# Editing an antibody against a Streptomyces helix-turn-helix transcriptional regulator

The target, a helix-turn-helix transcriptional regulator from Streptomyces (possibly one domain of it): MPRVIPPDPRLLERRRRIAAQIRAARLHANLSQQDVIRRTGMDRSAYQDVEAGRTSPLLDNLLRISDAIGVPLSDLVREEGPPASGSP

The starting antibody Fv, numbered sequentially along each chain: VH: QVQLVQSEAEVKKPGSSVKVSCKASGGTFSRYAISWVRQAPGQGLEWMGGIIPISGTTNYAQKFQGRVTITADKSTSTAYMELSSLRSEDTAVYYCARPFGIVPTALPFFFDYWGQGTLVTVSS VL: DIQMTQSPSSLSASVGDRVTITCRASQSVKQLLNWYQQKPGKAPKLLIYAADFLQSGVPSRFSGSGSGTDFTLTISSLQPEDFATYYCQQSLSTPATFGQGTKVEIK

The two are predicted to dock like this:
Amino acid sequence: MPRVIPPDPRLLERRRRIAAQIRAARLHANLSQQDVIRRTGMDRSAYQDVEAGRTSPLLDNLLRISDAIGVPLSDLVREEGPPASGSP
Amino acid sequence: QVQLVQSEAEVKKPGSSVKVSCKASGGTFSRYAISWVRQAPGQGLEWMGGIIPISGTTNYAQKFQGRVTITADKSTSTAYMELSSLRSEDTAVYYCARPFGIVPTALPFFFDYWGQGTLVTVSS
Amino acid sequence: DIQMTQSPSSLSASVGDRVTITCRASQSVKQLLNWYQQKPGKAPKLLIYAADFLQSGVPSRFSGSGSGTDFTLTISSLQPEDFATYYCQQSLSTPATFGQGTKVEIK
Repeated sequence: MPRVIPPDPRLLERRRRIAAQIRAARLHANLSQQDVIRRTGMDRSAYQDVEAGRTSPLLDNLLRISDAIGVPLSDLVREEGPPASGSP
Repeated sequence: QVQLVQSEAEVKKPGSSVKVSCKASGGTFSRYAISWVRQAPGQGLEWMGGIIPISGTTNYAQKFQGRVTITADKSTSTAYMELSSLRSEDTAVYYCARPFGIVPTALPFFFDYWGQGTLVTVSS
Repeated sequence: DIQMTQSPSSLSASVGDRVTITCRASQSVKQLLNWYQQKPGKAPKLLIYAADFLQSGVPSRFSGSGSGTDFTLTISSLQPEDFATYYCQQSLSTPATFGQGTKVEIK
């Protein structure tokens, strides 16, 4: 049985930012939520929870969303990492 | 944590030019758009334009087209905004800003990081 | 360019009041609408992004809603530190455009 780790505030912030990037990518592709739901085969409430930042989707669902929207997964999940150790 | 540090306040005469700098630290410079937003005293926020440093691609608000030039120097992680033919109504605080995420094309931004602002006063 | 119109231009309210600020876009911005707070002498601070996402570190009394052309920022129980000017900004299309601002004054 895997250990359950409660989400910390920073993890929740990162999830919300990724969810907003998914929403933005879908909207810029001129797709409705129903379009992505249909293309991915995801349950409607499950997709809506992902896009609202309420849940952490399995990797396969992120890949299906990436394919449905037509952008690389890297564009959906890219975030600013910790500060670099060297000069800019 | 991304920090944006801008050059100091300037006083300029009408008809001259000003060049404001914005040095980024604490993150990747070349892939993130840097926008310039100004605010005249007692007024609202006005987007002027922006640049994507890695490609050099610029976008300007039509109001400033022909007077504004935005550049970036990747080696120093610094963006610049130059406004020419200054008028008294160009008196404003000039901010640089950027999003918290990557914008792969000309897509708009959520402005999460802001510089401290640079006051430019245009007086005769 | 997409014009953003806020209402009201200013308001006065007491601590504890529910405050509602609206933003109307000249054409649909879908859900790509952000809200900022600005205090005198300071840079704007992001409050809400993509219509209804609360920025980290922003108190839960702030919320956003809306889609298309009509958007609302709500402060459920106004606090003394909420004295500021509030701006909406669309992020669907270039150029980014801001509303003219709503000044909130505490009685």

Nothing was measured in a lab: structures and outcomes alike are computer predictions.

Round 1. The light-chain edits were Gln31Asp, Leu54Met and Ser56Arg. Gln31 had rested against target Arg23, Leu54 had grazed target Arg16, and Ser56 had hydrogen-bonded to target Glu13. Versus the baseline, the variant was predicted to bind worse and was dropped. Asp31 formed a salt bridge with target Arg23, Met54 lost contact, and Arg56 lay against target Glu13 and Arg10. Bringing two arginines together may have offset the new bridge.

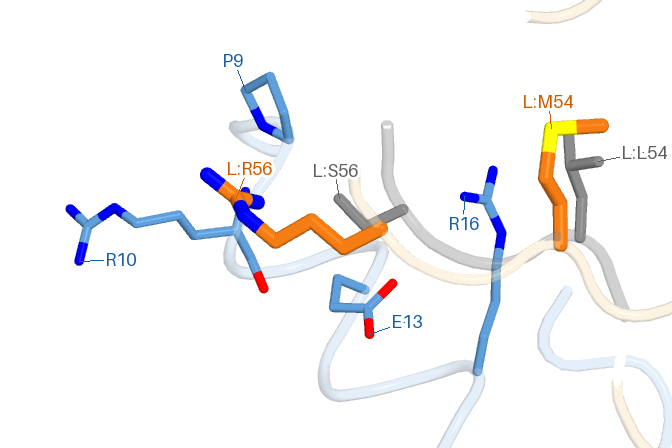
Light-chain Ser56Arg and Leu54Met near target Arg10, Glu13 and Arg16, with old side chains gray, new ones orange and target residues blue. Dashes in these pictures mark polar contacts in a single prediction; the discussion ignores those that don't recur across predictions.

Round 2. Light-chain Lys30Arg changed a residue that hydrogen-bonded to target Asn30 and the target's Leu27 backbone, while light-chain Leu54Gln changed the one grazing target Arg16. Modelled binding dropped, and the baseline stayed. Arg30 made neither hydrogen bond, Gln54 had no stable contact, and the pose moved, costing contacts with target Arg23 and Ala24. Arginine's broader tip may not have fitted where lysine's did.

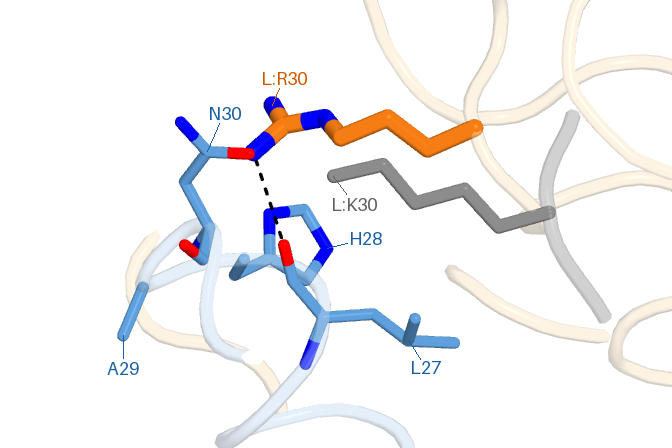
Light-chain Lys30Arg beside target Leu27, His28 and Asn30.

Round 3. Heavy-chain Arg98Glu reversed a charge paired with target Glu80, and light-chain Leu32Arg replaced a side chain nestled against target Ala24, Leu27 and His28. Predicted binding went down sharply, so both were discarded. No reliable complex emerged. Either edit could have been responsible: one faced an acid with an acid, and the other put a charge on a largely hydrophobic patch.

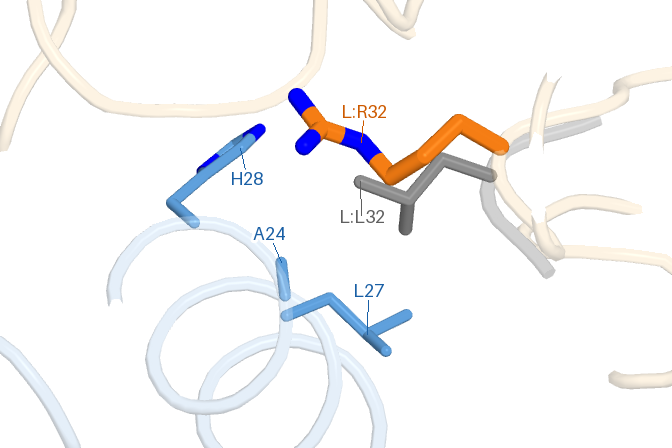
Light-chain Leu32Arg, laid onto the earlier pose, by target Ala24, Leu27 and His28.

Round 4. Heavy-chain Pro99Gly and Thr105Arg altered CDR-H3 residues with no lasting target contact. The computed outcome was essentially no change, and neither was kept. The new residues also stayed clear of the target. The pose shifted, gaining contacts in the target's C-terminal tail while light-chain Leu32 left target Leu27, perhaps an even trade.

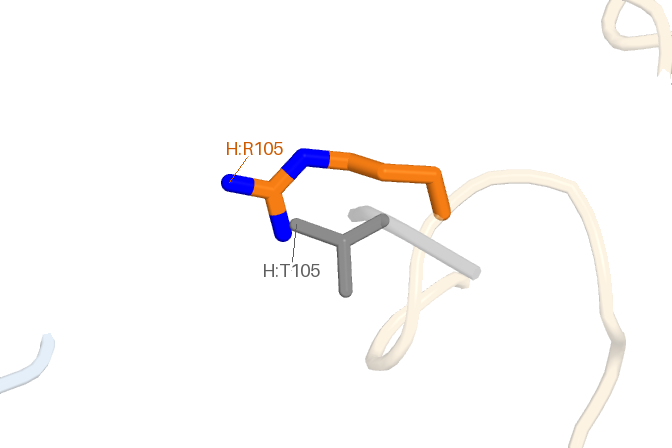
Heavy-chain Thr105Arg, with no target residue near enough to draw.

Round 5. Heavy-chain Thr28Gln changed a residue whose backbone hydrogen-bonded to target Glu80. Light-chain Phe53Glu removed a ring lying across target Arg16, Ala19, Ala20, Arg23 and Ala52. The consequence for complex formation was a large predicted loss, and the baseline stood. The binder could not be placed with confidence. Despite the nearby arginines, a carboxylate probably suited that alanine-rich floor poorly, though the edits were not separated.

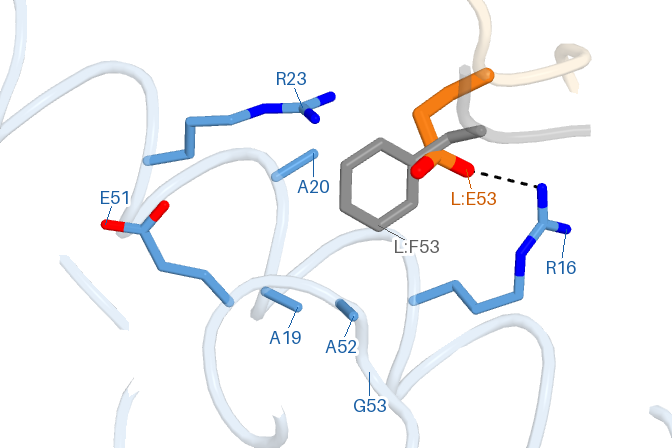
Light-chain Phe53Glu among target Arg16, Ala19, Ala20, Arg23 and Ala52.

Round 6. Heavy-chain Phe100Leu and Phe110Pro came with light-chain Leu54Pro. Phe100 had leaned on target Arg17, while Phe110 and Leu54 had brushed target Ala20 and Arg16, respectively. The edits were predicted to make a poorer binder and were set aside. Leu100 and Pro54 kept their contacts, and Pro110 had none. So small a change explained little, although the prolines may have strained their loops.

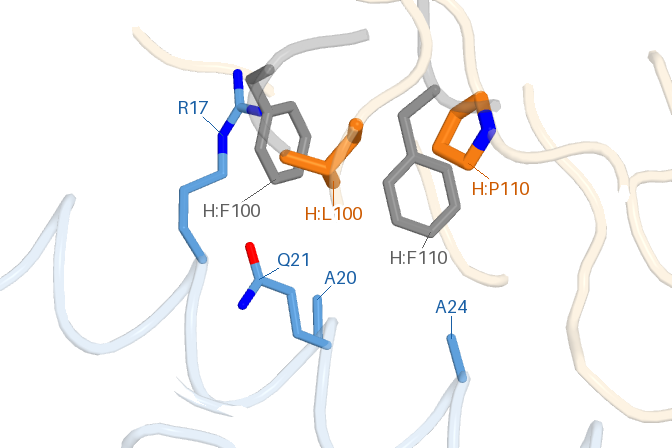
Heavy-chain Phe100Leu and Phe110Pro near target Arg17 and Ala20.

Round 7. Heavy-chain Pro108Phe enlarged a residue that sat off the target, and light-chain Asp52Asn neutralized one salt-bridged to target Arg23. The variant was predicted to bind about as well as the baseline, which remained. Phe108 reached target Ala24, Ala25 and His28, while Asn52 hydrogen-bonded to target Arg23. Extra packing may have balanced the lost charge pair, or neither mattered much.

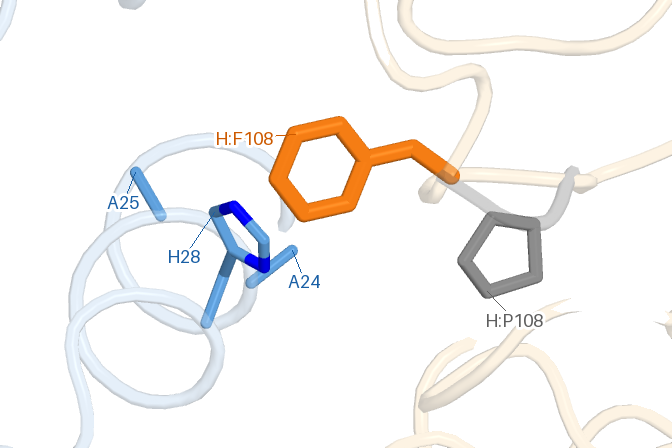
Heavy-chain Pro108Phe by target Ala24, Ala25 and His28.

Round 8. Light-chain Phe53Met replaced the ring on the target's alanine-rich patch, and light-chain Leu92Pro changed a residue whose backbone hydrogen-bonded to target His28. Binding fell in the prediction, and both were dropped. In a shifted pose, Met53 touched only target Arg23 and Pro92 lost contact. A flexible chain apparently covered less than the flat ring, though proline could share the blame.

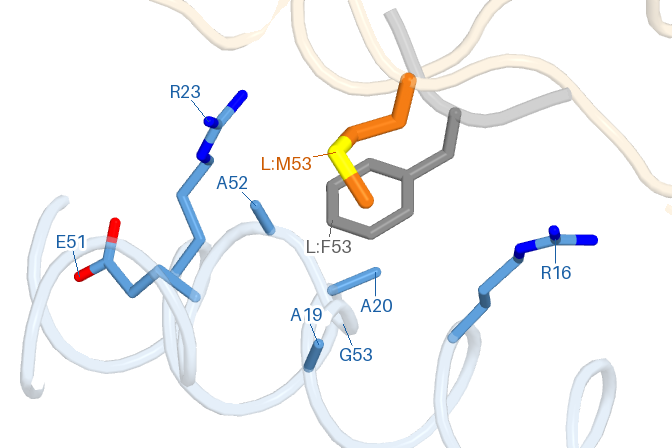
Light-chain Phe53Met near target Ala19, Ala20 and Arg23.

Round 9. Heavy-chain Gly101Pro and Ala106Leu came with light-chain Ser91Ala. Gly101 had skimmed target Gln21, Ala106 had no steady partner, and Ser91 had skimmed target His28. Predicted binding went up, making this the new baseline. Pro101 settled against target Gln21, Ala91's backbone hydrogen-bonded to target His28, and Leu106 remained free. Heavy-chain Ile102 also gained a backbone hydrogen bond with target Arg78. Proline may have stiffened CDR-H3 usefully, but no edit was isolated.

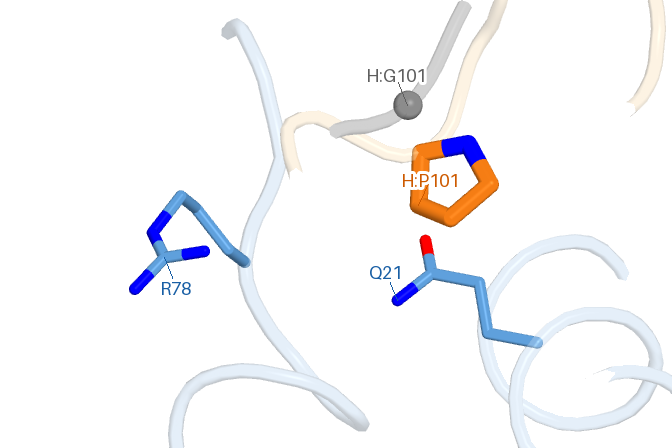
Heavy-chain Gly101Pro with target Gln21 and Arg78.

Round 10. The heavy-chain edits were Tyr32Asn, Leu107Pro and Phe109Leu. Tyr32 had hydrogen-bonded to target Glu80, Leu107 had touched target His28, and Phe109 had covered target Ala24 and His28. The computed outcome was an improvement, and all were carried forward. The pose moved: Asn32 hydrogen-bonded to the target's Gly81 backbone, Pro107 only brushed target His28, and Leu109 met target Ala20. Heavy-chain CDR-H2 picked up target Ala84 and Pro88. Smaller side chains may have let the binder reseat.

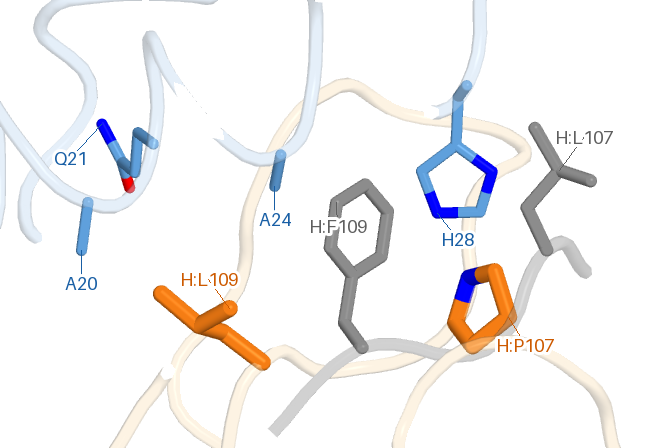
Heavy-chain Phe109Leu and Leu107Pro along target Ala20, Gln21, Ala24 and His28.

Round 11. Heavy-chain Arg31Asn removed what was by then a salt bridge to target Glu80, and heavy-chain Val103Thr changed a residue resting on target Asp75. The consequence was a predicted gain, and this became the baseline. Asn31 lay against target Gly81, Thr103 touched target Asp75 and Arg78, and CDR-H3 reached target Pro83 and Pro88. Threonine's hydroxyl plausibly suited its charged neighbours better than a methyl group, though either edit might have helped.

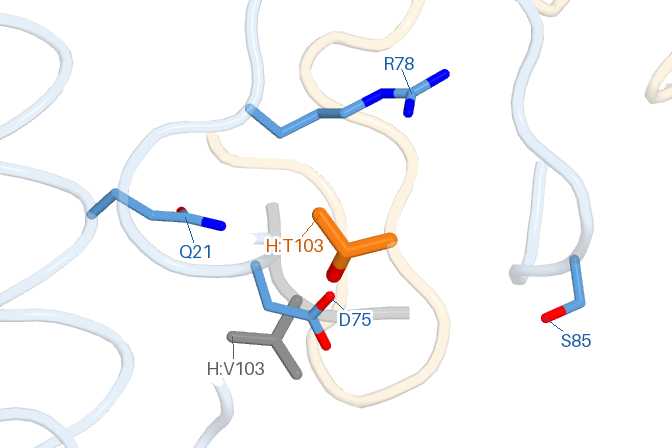
Heavy-chain Val103Thr near target Asp75 and Arg78, with the old binder laid onto the new pose.

Round 12. Heavy-chain Ile52Asp came with light-chain Ser56Ala and Leu92Met. Ile52 had lain on target Gly86 and Pro88, Ser56 on target Glu13, and Leu92 lightly on target His28. The binder's predicted strength was about unchanged, so the baseline held. Ala56 kept its contact and Met92 sat more firmly, but Asp52 and several other heavy-chain residues let go of target Pro88. That grip may have been worth little, or was compensated.

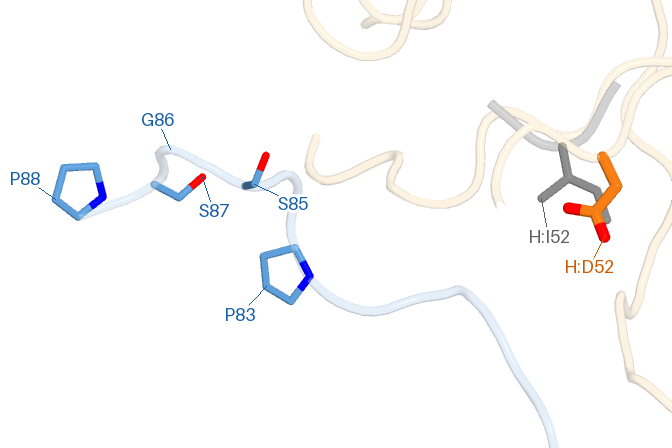
Heavy-chain Ile52Asp beside target Gly86, Ser87 and Pro88.

Round 13. Heavy-chain Ser30Gly and Asp112His came with light-chain Tyr49Gln. Ser30 had grazed target Pro82, Asp112 had salt-bridged target Arg17, and the framework residue Tyr49 had covered target Arg17 and Ala20. The variant was predicted to bind far worse and was discarded. It yielded no trustworthy pose. Stripping target Arg17 of both its counter-charge and an aromatic neighbour was the likeliest cause.

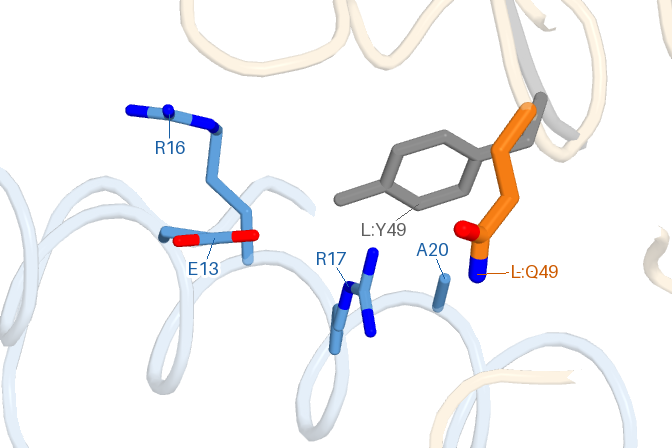
Light-chain Tyr49Gln, laid onto the earlier pose, near target Arg17 and Ala20.

Round 14. Heavy-chain Pro101Leu and Pro107Leu came with light-chain Thr94Gln. Pro101 had touched target Gln21 and Arg78, Pro107 target His28, and Thr94, faintly, target Ser87. Modelled binding dropped steeply, and none was kept. Leu107 retained its contact, Leu101 held only target Gln21, and Gln94 had no partner. The pose slid, losing contacts with target Gly86 and Pro88. The prolines may have been holding CDR-H3 in shape.

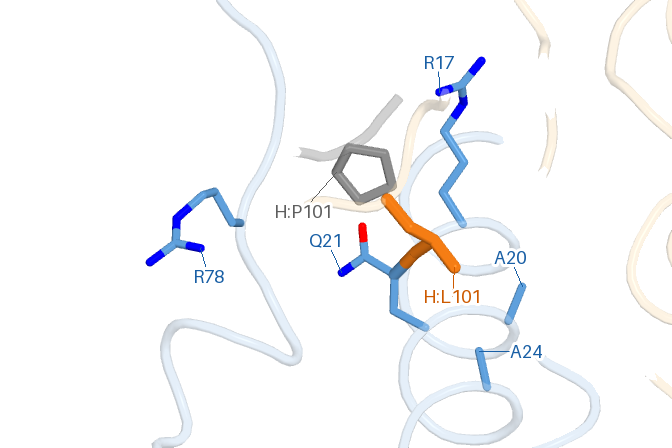
Heavy-chain Pro101Leu near target Gln21 and Arg78.

Round 15. Heavy-chain Ile51Leu and Asn59Glu altered CDR-H2, where Ile51 had brushed target Pro88 and Asn59 had leaned on it while hydrogen-bonding to target Ser87. Predicted binding went down, leaving the baseline in place. Neither new residue held the target, and the pose shifted away from its tail. Glutamate lacks asparagine's side-chain hydrogen-bond donor, which may have mattered, but round 12 had lost similar tail contacts without penalty.

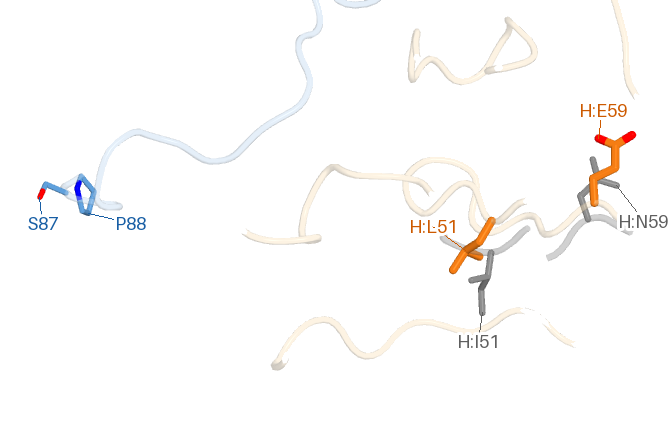
Heavy-chain Asn59Glu and Ile51Leu by target Ser87 and Pro88.

Round 16. Heavy-chain Thr103Val and Leu109Phe restored starting residues, alongside light-chain Phe53Leu. Thr103 had touched target Asp75 and Arg78, Leu109 target Ala20 and Gln21, and Phe53 the target's alanine-rich patch. The computed outcome was a large loss, and the edits were dropped. Val103 moved to target Ala25, Phe109 lost contact, and Leu53 kept only target Ala20 and Ala52. Poorer coverage by CDR-H3 and the missing light-chain ring probably both contributed.

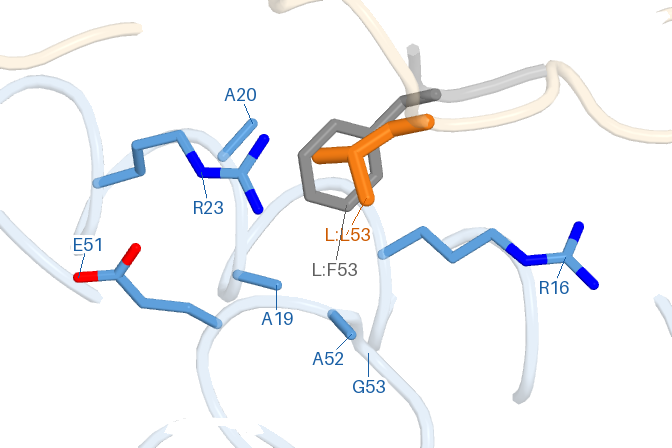
Light-chain Phe53Leu among target Arg16, Ala19, Ala20, Arg23 and Ala52.

The best design came from round 11 and was predicted to bind far better than the start. It carried heavy-chain Arg31Asn, Tyr32Asn, Gly101Pro, Val103Thr, Ala106Leu, Leu107Pro and Phe109Leu, plus light-chain Ser91Ala.

Its sequence: VH: QVQLVQSEAEVKKPGSSVKVSCKASGGTFSNNAISWVRQAPGQGLEWMGGIIPISGTTNYAQKFQGRVTITADKSTSTAYMELSSLRSEDTAVYYCARPFPITPTLPPLFFDYWGQGTLVTVSS VL: DIQMTQSPSSLSASVGDRVTITCRASQSVKQLLNWYQQKPGKAPKLLIYAADFLQSGVPSRFSGSGSGTDFTLTISSLQPEDFATYYCQQALSTPATFGQGTKVEIK

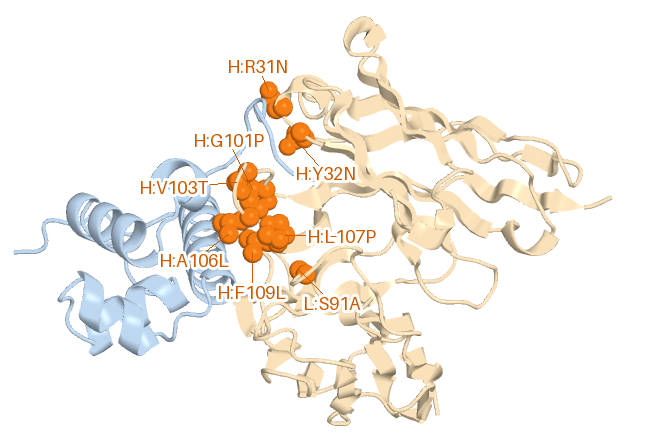
The final complex, with the target pale blue, the binder pale orange and side chains that differ from the start as orange spheres.

Since edits always came in groups, advice on any single position is an inference. The predictions favored close, largely hydrophobic coverage of the target helix around Ala20, Ala24 and Leu27. On the light chain, that meant aromatic rings at Tyr49 and Phe53, leucine at 32, and Lys30 hydrogen-bonding at the helix's end. They also favored complementary charges, with heavy-chain Asp112 facing target Arg17 and heavy-chain Arg98 facing target Glu80. Light-chain Asp52, opposite target Arg23, looked more negotiable.

In heavy-chain CDR-H3, the predictions favored prolines at 101 and 107, leucines at 106 and 109 against the helix, and a small polar threonine at 103 beside target Asp75 and Arg78. Contacts with the target's tail accompanied the later gains, but their worth was less certain. The changes to avoid were putting charges on the hydrophobic patches, replacing the light-chain rings, removing the partners of target Arg17 or Glu80 at heavy-chain 112 and 98, and loosening CDR-H3.